# A minibinder for a Megasphaera acetyltransferase

A tryptophan lies on the target surface between two helices of the starting binder, whose tail extends into a pocket lined with tyrosine and leucine. The target is ribosomal protein S18-alanine N-acetyltransferase from Megasphaera, and the minibinder has 78 residues. All structures and outcomes here are computed, not measured.

Target sequence: MSVTIRRAVLQDLPDIIAIEEASFSSPWSHQSLRAEFDNRVARYYVLEGDDGTVAAYADLWLIADEGQLANIAVHPSARGLGYGETLLRTAMEALFHDGCRSVFLEVRLSNAAAIALYEKLGYEKTAIRKGYYSQPVEDAYIMNCTKENYRWLSHLL

Starting binder: DKEEELEELKKAIKELEKALKKVKDKEVREVLFALLIEYVNEFLEIFAEMGGDNEEAREALREYRRVMGGARKNNDAI

This is the structural model for those sequences.
């Protein structure tokens, strides 16, 4: 399968909105998704599937030497194809090449699939934030992946 | 001077953090978060203009990453 990962452009916003709304019970607002194009620390990525459609997006921040996974979603119809991993690896490796020393994220305790992926990449749980999420209310793990702990795909092969 | 500008930004960011913890109205929170982004980006710009080697400012920036993450709350669907 051939996929393309690239920086998002404003013309991708309708597709990003569609994926966000299909994926979450508490989606970011359209205004918030739009504003990330103007956020100078943000790095928005899209993944185009083998048919050329936008199937996933990720939004990461780089502030000084720390990164943050701010949002990530694969369209429900495109899950199970490894798109989330491929997209996240590309985005994180770009951050590490740009001076990032570690990347943080939050994730629902119940999101076993996402947690498994993050642990595969070298993330570790560092804290729990009680009642962090809403609709439904749920705790979050705070997870961190240092550049040293990151499990590069090239090293696995 | 640039040190004074950083100190004023630190105060402003602290007040935005306090407000974001208290305010529940989603539209007001979006305005507050937009201001937070602007101030953090301005802090980064001044930090870079000073040569990027001020460790106190770098540690403040690490804290601001935490503040932004907590205020925005990431979603994960993979």
């Amino acid at each position: 399968m051939s996929v393309t990962i690239r920086r998002a452009v404003l013309q991708d916003l309708p597709d990003i909105i569609a994926i966000e709304e299909a994926s979450f019970s508490s989606p970011w607002s359209h205004q918030s998704l739009r504003a990330e194009f103007d956020n100078r620390v943000a790095r928005y990525y899209v993944l185009e599937g083998d048919d050329g459609t936008v199937a996933a997006y990720a939004d990461l921040w780089l502030i000084a030497d720390e990164g943050q996974l701010a949002n990530i979603a694969v369209h429900p119809s495109a899950r199970g194809l490894g798109y989330g991993e491929t997209l996240l690896r590309t985005a994180m490796e770009a951050l590490f090449h740009d001076g990032c020393r570690s990347v943080f994220l939050e994730v629902r305790l119940s999101n076993a699939a996402a947690i498994a992926l993050y642990e595969k990449l070298g993330y570790e749980k560092t804290a729990i934030r009680k009642g962090y999420y809403s609709q439904p209310v749920e705790d979050a793990y705070i997870m961190n992946c240092t550049k040293e702990n990151y499990r590069w795909l090239s090293h696995l092969l | 001077d640039k040190e004074e500008e950083l100190e004023e930004l630190k105060k402003a960011i602290k007040e935005l953090e306090k407000a974001l913890k208290k305010v529940k109205d989603k539209e007001v929170r979006e305005v507050l978060f937009a201001l937070l982004i602007e101030y953090v980006n301005e802090f980064l710009e001044i930090f870079a203009e000073m040569g990027g080697d001020n460790e106190e400012a770098r540690e403040a920036l690490r804290e601001y990453r935490r503040v932004m993450g907590g205020a925005r709350k990431n979603n994960d669907a993979i």

Each design adds binder mutations to the reference, the best design so far.

## The third helix and its neighbours

Does Ala57Asp/Arg72Lys enhance binding to the target? Yes, it is predicted to, and it becomes the reference. Binder Arg72 reached target Trp28, Ser32, Glu36 and Trp61. Lysine keeps Trp61 but turns toward Ala70, forming a salt bridge with Glu106 and a hydrogen bond with Tyr132. Position 57 has no steady contact either way, which suggests, without proving, that lysine matters more.

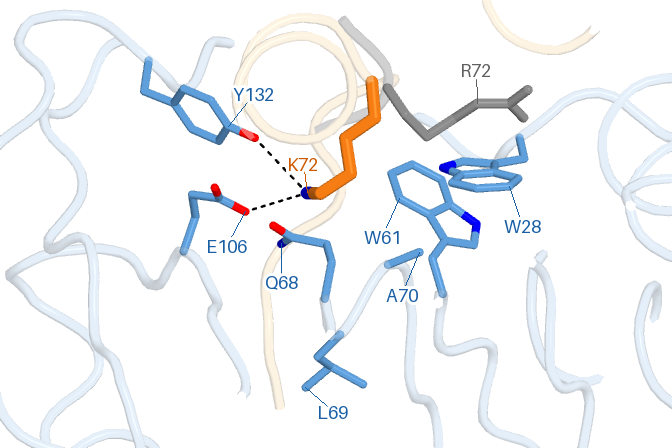
Arg72Lys near target Trp61, Glu106 and Tyr132, with the old side chain gray, the new one orange and target residues blue. Each close-up shows one of several predicted models, with close polar atoms joined by dashes; the text counts only contacts that most of the models share.

How would Glu42Tyr/Met68Tyr/Gly69Trp change engagement? It greatly weakens predicted engagement, leaving no reliable placement for the binder. Binder Met68 rested on target Trp61 and Ile63, and Gly69's backbone bonded to Tyr132, while Glu42 only grazed Arg40. Aromatic rings may overcrowd this face of the third helix.

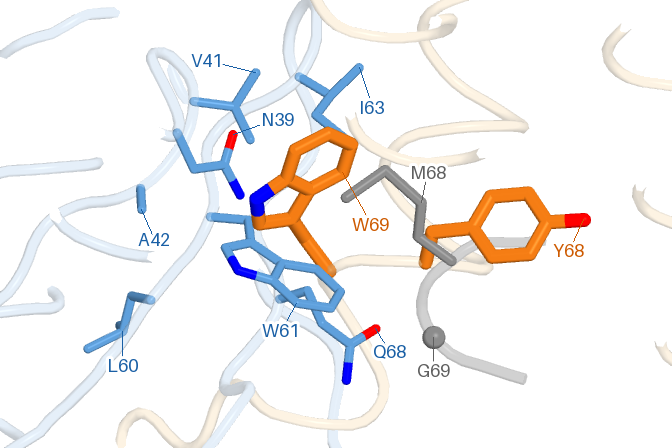
Gly69Trp/Met68Tyr laid onto the earlier pose, near target Trp61, Ile63 and Gln68.

Should Ile37Val/Gly69Ala/Asp76Gly be considered a gain-of-binding design? Yes, it gains predicted binding and becomes the reference. Binder Val37 still touches target Asn39, and helix-favoring Ala69 adds contact with Gln68 while keeping the bond to Tyr132. Gly76 trades contact with Phe24 and a salt bridge with Arg108 for a backbone hydrogen bond to Asn111, perhaps letting the tail settle. Binder Lys72 now bonds to target Ser32. No single mutation can claim the gain.

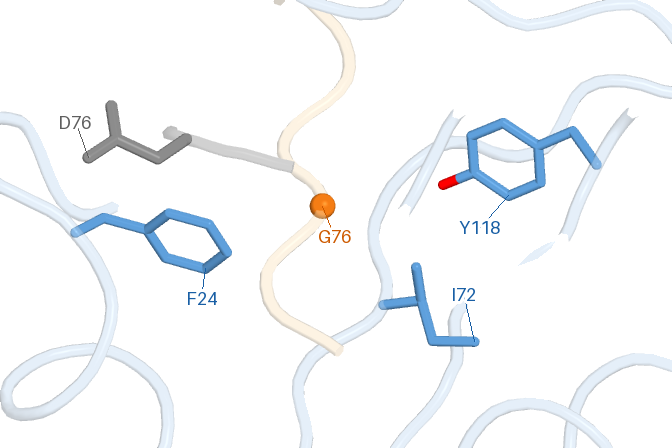
Asp76Gly near target Phe24, Ile72 and Tyr118, with the old binder laid onto the new pose.

## The tail and the helix faces

Does Gly70Tyr/Lys73Asp/Ala77Leu enhance binding? No, predicted binding falls sharply and the binder shifts. Binder Tyr70 and Asp73 both contact target Tyr132, but the aspartate sits near the like charge of Glu106. Leu77 loses alanine's backbone hydrogen bonds to target Ile72 and Val74. Repulsion and a loosened tail are plausible causes.

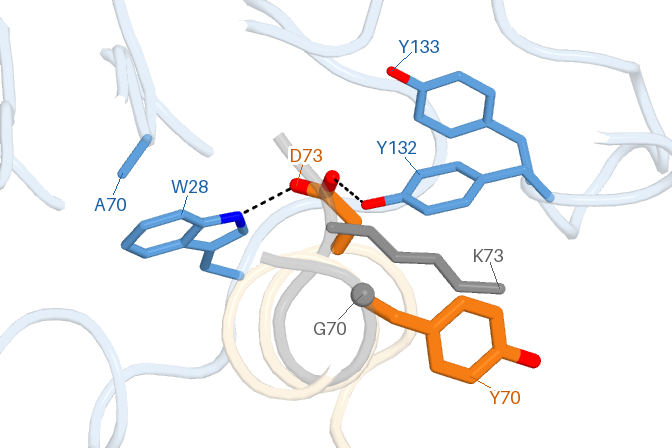
Lys73Asp/Gly70Tyr near target Trp28, Tyr132 and Tyr133.

How would Glu45Asp/Asn75Ala/Ala77Gln change engagement? It leaves predicted engagement about the same, so the reference stays. Binder Asp45 preserves the salt bridge with target Arg40, and position 75 exchanges Phe24 for Tyr133. Gln77 keeps the backbone bonds to target Ile72 and Val74, so a longer side chain can fit here.

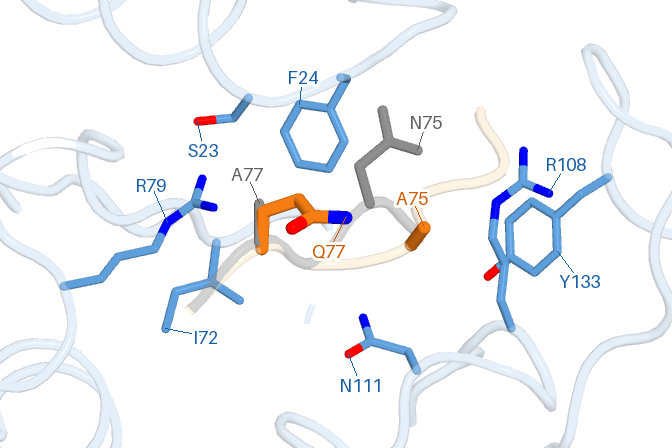
Ala77Gln/Asn75Ala near target Ser23, Phe24 and Tyr133.

Is Leu44Tyr/Arg65Gly/Ala77Leu a gain-of-binding design? No, it loses predicted binding. Binder Arg65 lay against target Ile63 and Phe104, paired with Glu66 and hydrogen-bonded to Gln68; glycine merely brushes Ile63. Leu77 touches target Phe24 but again lacks the backbone bonds, and position 44 remains peripheral.

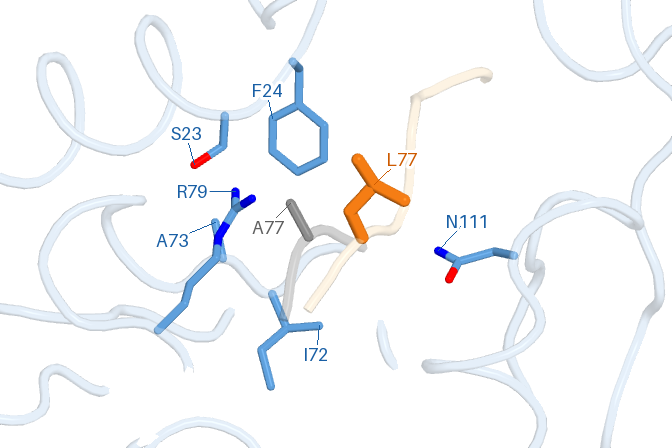
Ala77Leu near target Phe24, Ile72 and Ala73.

Does Val37Glu/Arg65Tyr enhance binding? No, it greatly reduces modelled binding, and the pose moves. Binder Tyr65 lies against target Asn39, Val41, Trp61 and Ile63, but has no positive charge to offer Glu66. Glu37 gives up valine's contact with Asn39 and only grazes Asp38. The new packing apparently cannot make up for these losses.

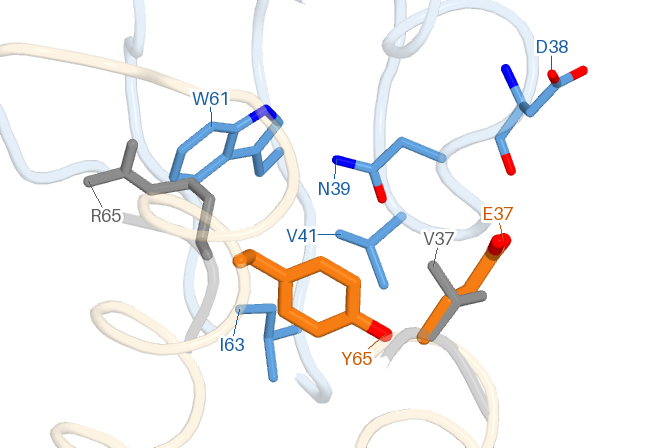
Arg65Tyr/Val37Glu near target Asn39, Trp61 and Ile63, with the old binder laid onto the new pose.

## The pocket and the tyrosine loop

How would Phe33His/Gly76Asp/Ile78Lys change engagement? It weakens predicted engagement and displaces the binder. Binder Ile78 occupied a largely hydrophobic pocket formed by target Ile72, Gly84, Ala114, Leu117 and Tyr118. Lysine leaves it, probably because burying a charge is costly. Asp76 loses the bond to target Asn111, and His33 lacks phenylalanine's contact with Trp61.

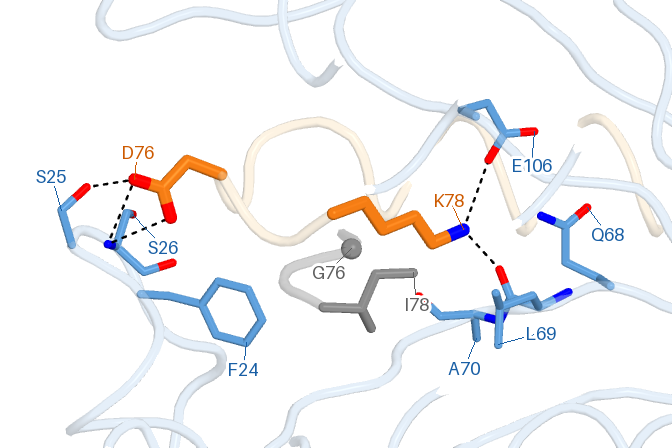
Ile78Lys/Gly76Asp near target Phe24, Ser25 and Glu106, with the old binder laid onto the new pose.

Should Asp1Ser/Arg29Tyr/Lys73Asn count as a gain of binding? No, a loss is predicted. Binder positions 1 and 29 have no lasting target contact before or after, so suspicion falls on position 73. Lysine lay along target Tyr132 and bonded to its backbone; the shorter asparagine contacts Tyr133 and Ser134 instead. Binder Phe33 also leaves target Trp61.

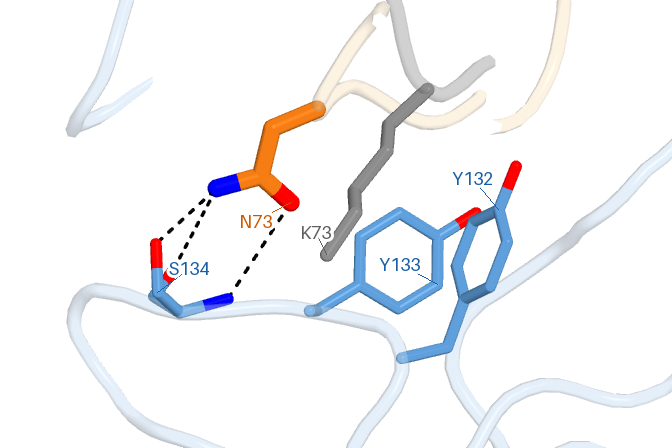
Lys73Asn beside target Tyr132, Tyr133 and Ser134.

Does Gly70Pro/Ile78Asn enhance binding? No, predicted binding drops steeply, and no dependable pose emerges. Binder Gly70 only skimmed target Tyr132, but proline could distort the helix there. Polar asparagine is also a poor match for the pocket that held Ile78. Either could be responsible.

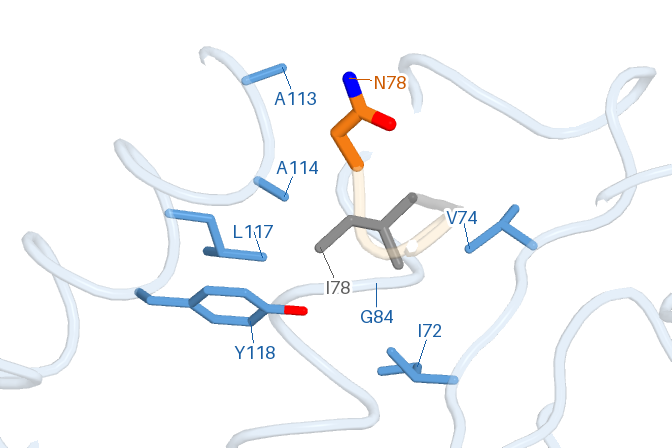
Ile78Asn with target Ile72, Leu117 and Tyr118.

## Charged contacts and the end of the third helix

How would Glu45Trp/Arg65Ser/Ala77Tyr change engagement? It weakens computed engagement. The binder loses its salt bridges from position 45 to target Arg40 and from position 65 to Glu66, though Ser65 still reaches Ile63 and Gln68. Neither new aromatic finds a stable contact. Binder Arg66 picks up target Glu66 and Phe104, apparently without compensating.

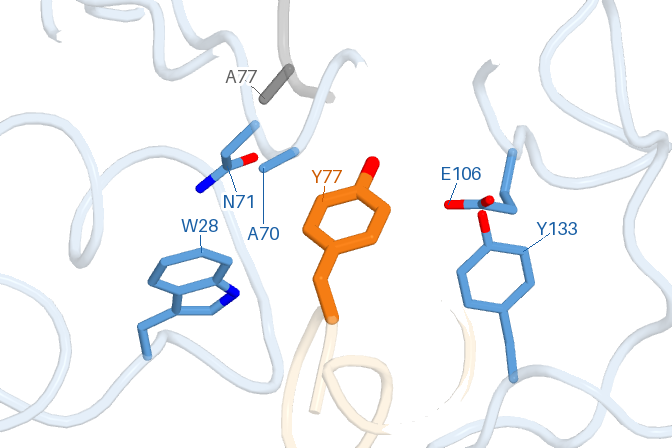
Ala77Tyr with target Trp28, Asn71 and Tyr133, the old binder laid onto the new pose.

Is Glu30Arg/Ala69Ile/Gly70Leu a gain-of-binding design? No, it loses predicted binding and adopts a different pose. Binder Ile69 adds contact with target Trp61 and Ala70, and Leu70 rests on Tyr132. However, position 69's backbone bond to Tyr132 disappears, as does position 30's hydrogen bond to Ser29. The added bulk may force the rearrangement.

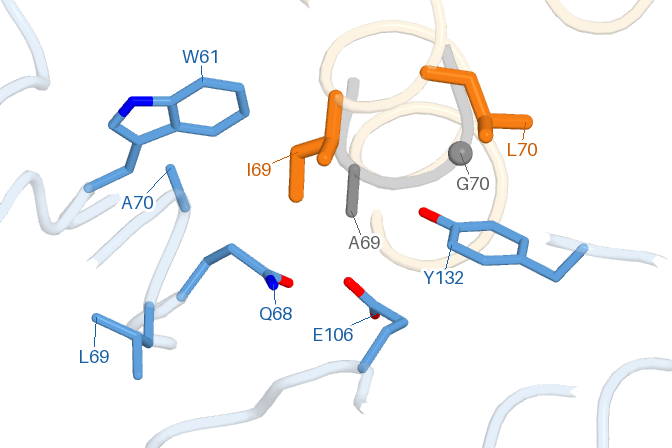
Ala69Ile/Gly70Leu near target Trp61, Gln68 and Tyr132.

Does Glu30Leu/Leu61Ile/Arg65Gln enhance binding? No, modelled binding is much poorer, with no trustworthy placement. Leucine's side chain cannot replace binder Glu30's hydrogen bond to target Ser29, and glutamine cannot form a salt bridge with Glu66. Isoleucine may also fit target Ile63 and Ala64 less well than Leu61 did.

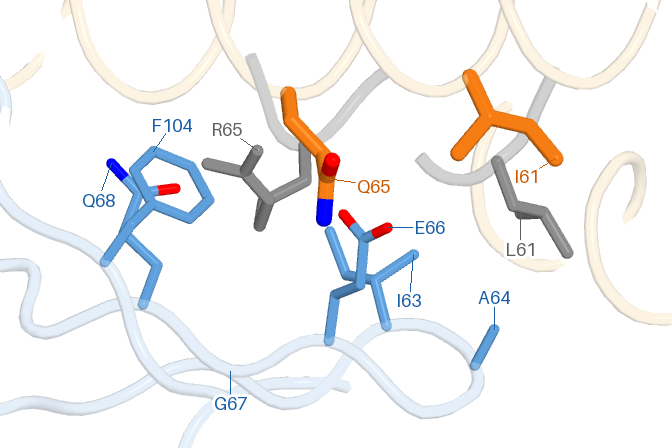
Arg65Gln/Leu61Ile with target Ile63, Ala64 and Glu66.

How would Ala69Lys/Lys72Leu/Ala77Trp change engagement? It greatly weakens predicted engagement. Binder Lys69 gains a salt bridge with target Glu106, but Leu72 keeps only Trp28, losing the bond to Ser32. Trp77 touches target Asn111 instead of pairing with Ile72 and Val74, and binder residues 74 to 76 lose contacts too. The disrupted tail probably outweighs the new charge pair.

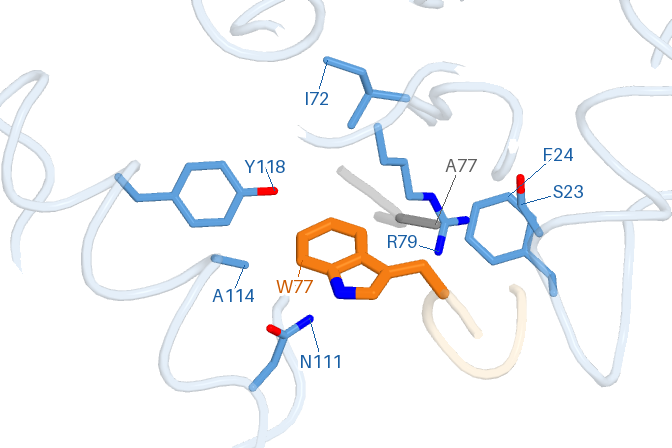
Ala77Trp near target Phe24, Ile72 and Asn111.

## Around target Ile63 and along the tail

Should Val40Met/Arg65Gln be considered a gain-of-binding design? No, a large loss is predicted. Binder position 40 only brushes target Ile63 with either side chain. Gln65 rests on Trp61 and Ile63 but gives up Glu66, Gln68 and Phe104, and the binder's Leu61 and Met68 also lose contacts. This points to arginine's removal, although Met40 may contribute.

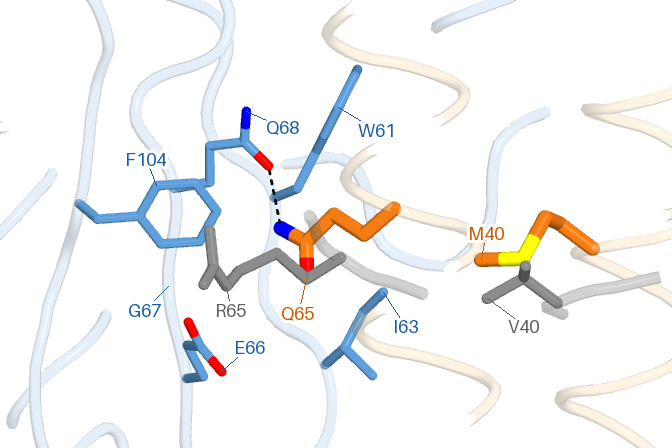
Arg65Gln/Val40Met near target Trp61, Ile63 and Glu66.

Does Arg65Ser/Ala77Val/Ile78Tyr enhance binding? No, it reduces predicted binding and shifts the pose. Binder Ser65 retains only target Ile63, and Val77 touches Leu69 without the backbone pairing. Tyr78 keeps a backbone bond to target Tyr118, but its side chain turns to Phe24, Ala73 and Arg79, suggesting that the ring suits the pocket poorly.

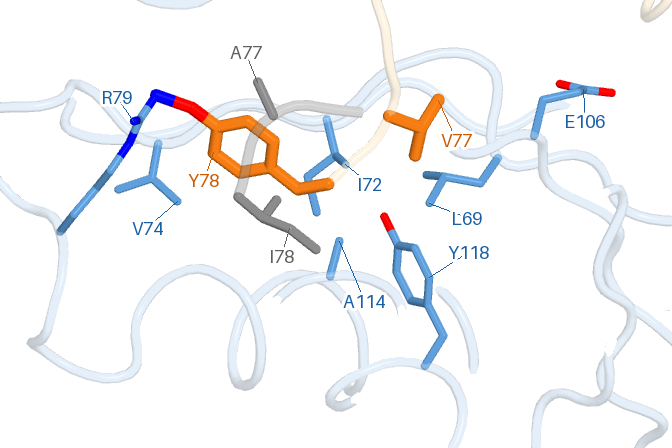
Ile78Tyr/Ala77Val near target Leu69, Arg79 and Tyr118, with the old binder laid onto the new pose.

## What the target wants

The best design carries Ile37Val/Ala57Asp/Gly69Ala/Arg72Lys/Asp76Gly. Its predicted binding is far better than the starting binder's, and its interface is modelled with confidence.

Final binder: DKEEELEELKKAIKELEKALKKVKDKEVREVLFALLVEYVNEFLEIFAEMGGDNEEDREALREYRRVMAGAKKNNGAI

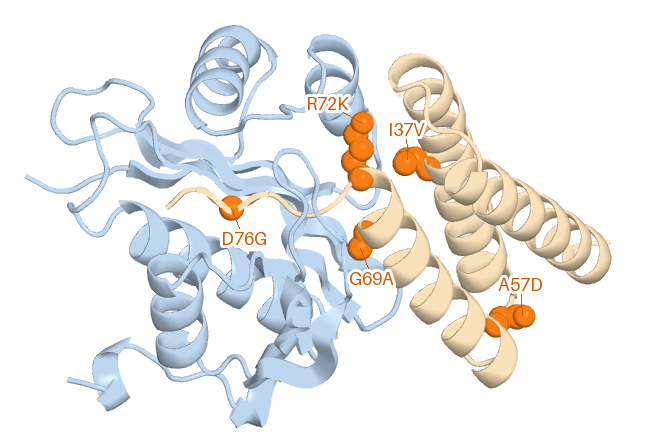
The final complex, with the target pale blue, the binder pale orange and side chains that differ from the start as orange spheres.

Because mutations came in groups, individual preferences are inferences. The predictions favor arginine at binder position 65, whose long, charged side chain spans target Ile63, Phe104, Glu66 and Gln68. They also favor hydrophobic Phe33, Leu61 and Met68 over the target's Trp61 and Ile63 patch, with Glu30 toward target Ser29 and an acid at position 45 toward Arg40.

Where the binder's third helix ends, they favor small residues at 69 and 70, followed by lysines at 72 and 73. The tail does best with Gly76, a residue at 77 that preserves backbone pairing with target Ile72 and Val74 (alanine or glutamine), and Ile78 in the hydrophobic pocket.

On the binder, the predictions argue against replacing Arg65, adding bulk at 69 or 70, placing an acid at 73, using branched or aromatic side chains at 77, and putting a charged, polar or aromatic residue at 78.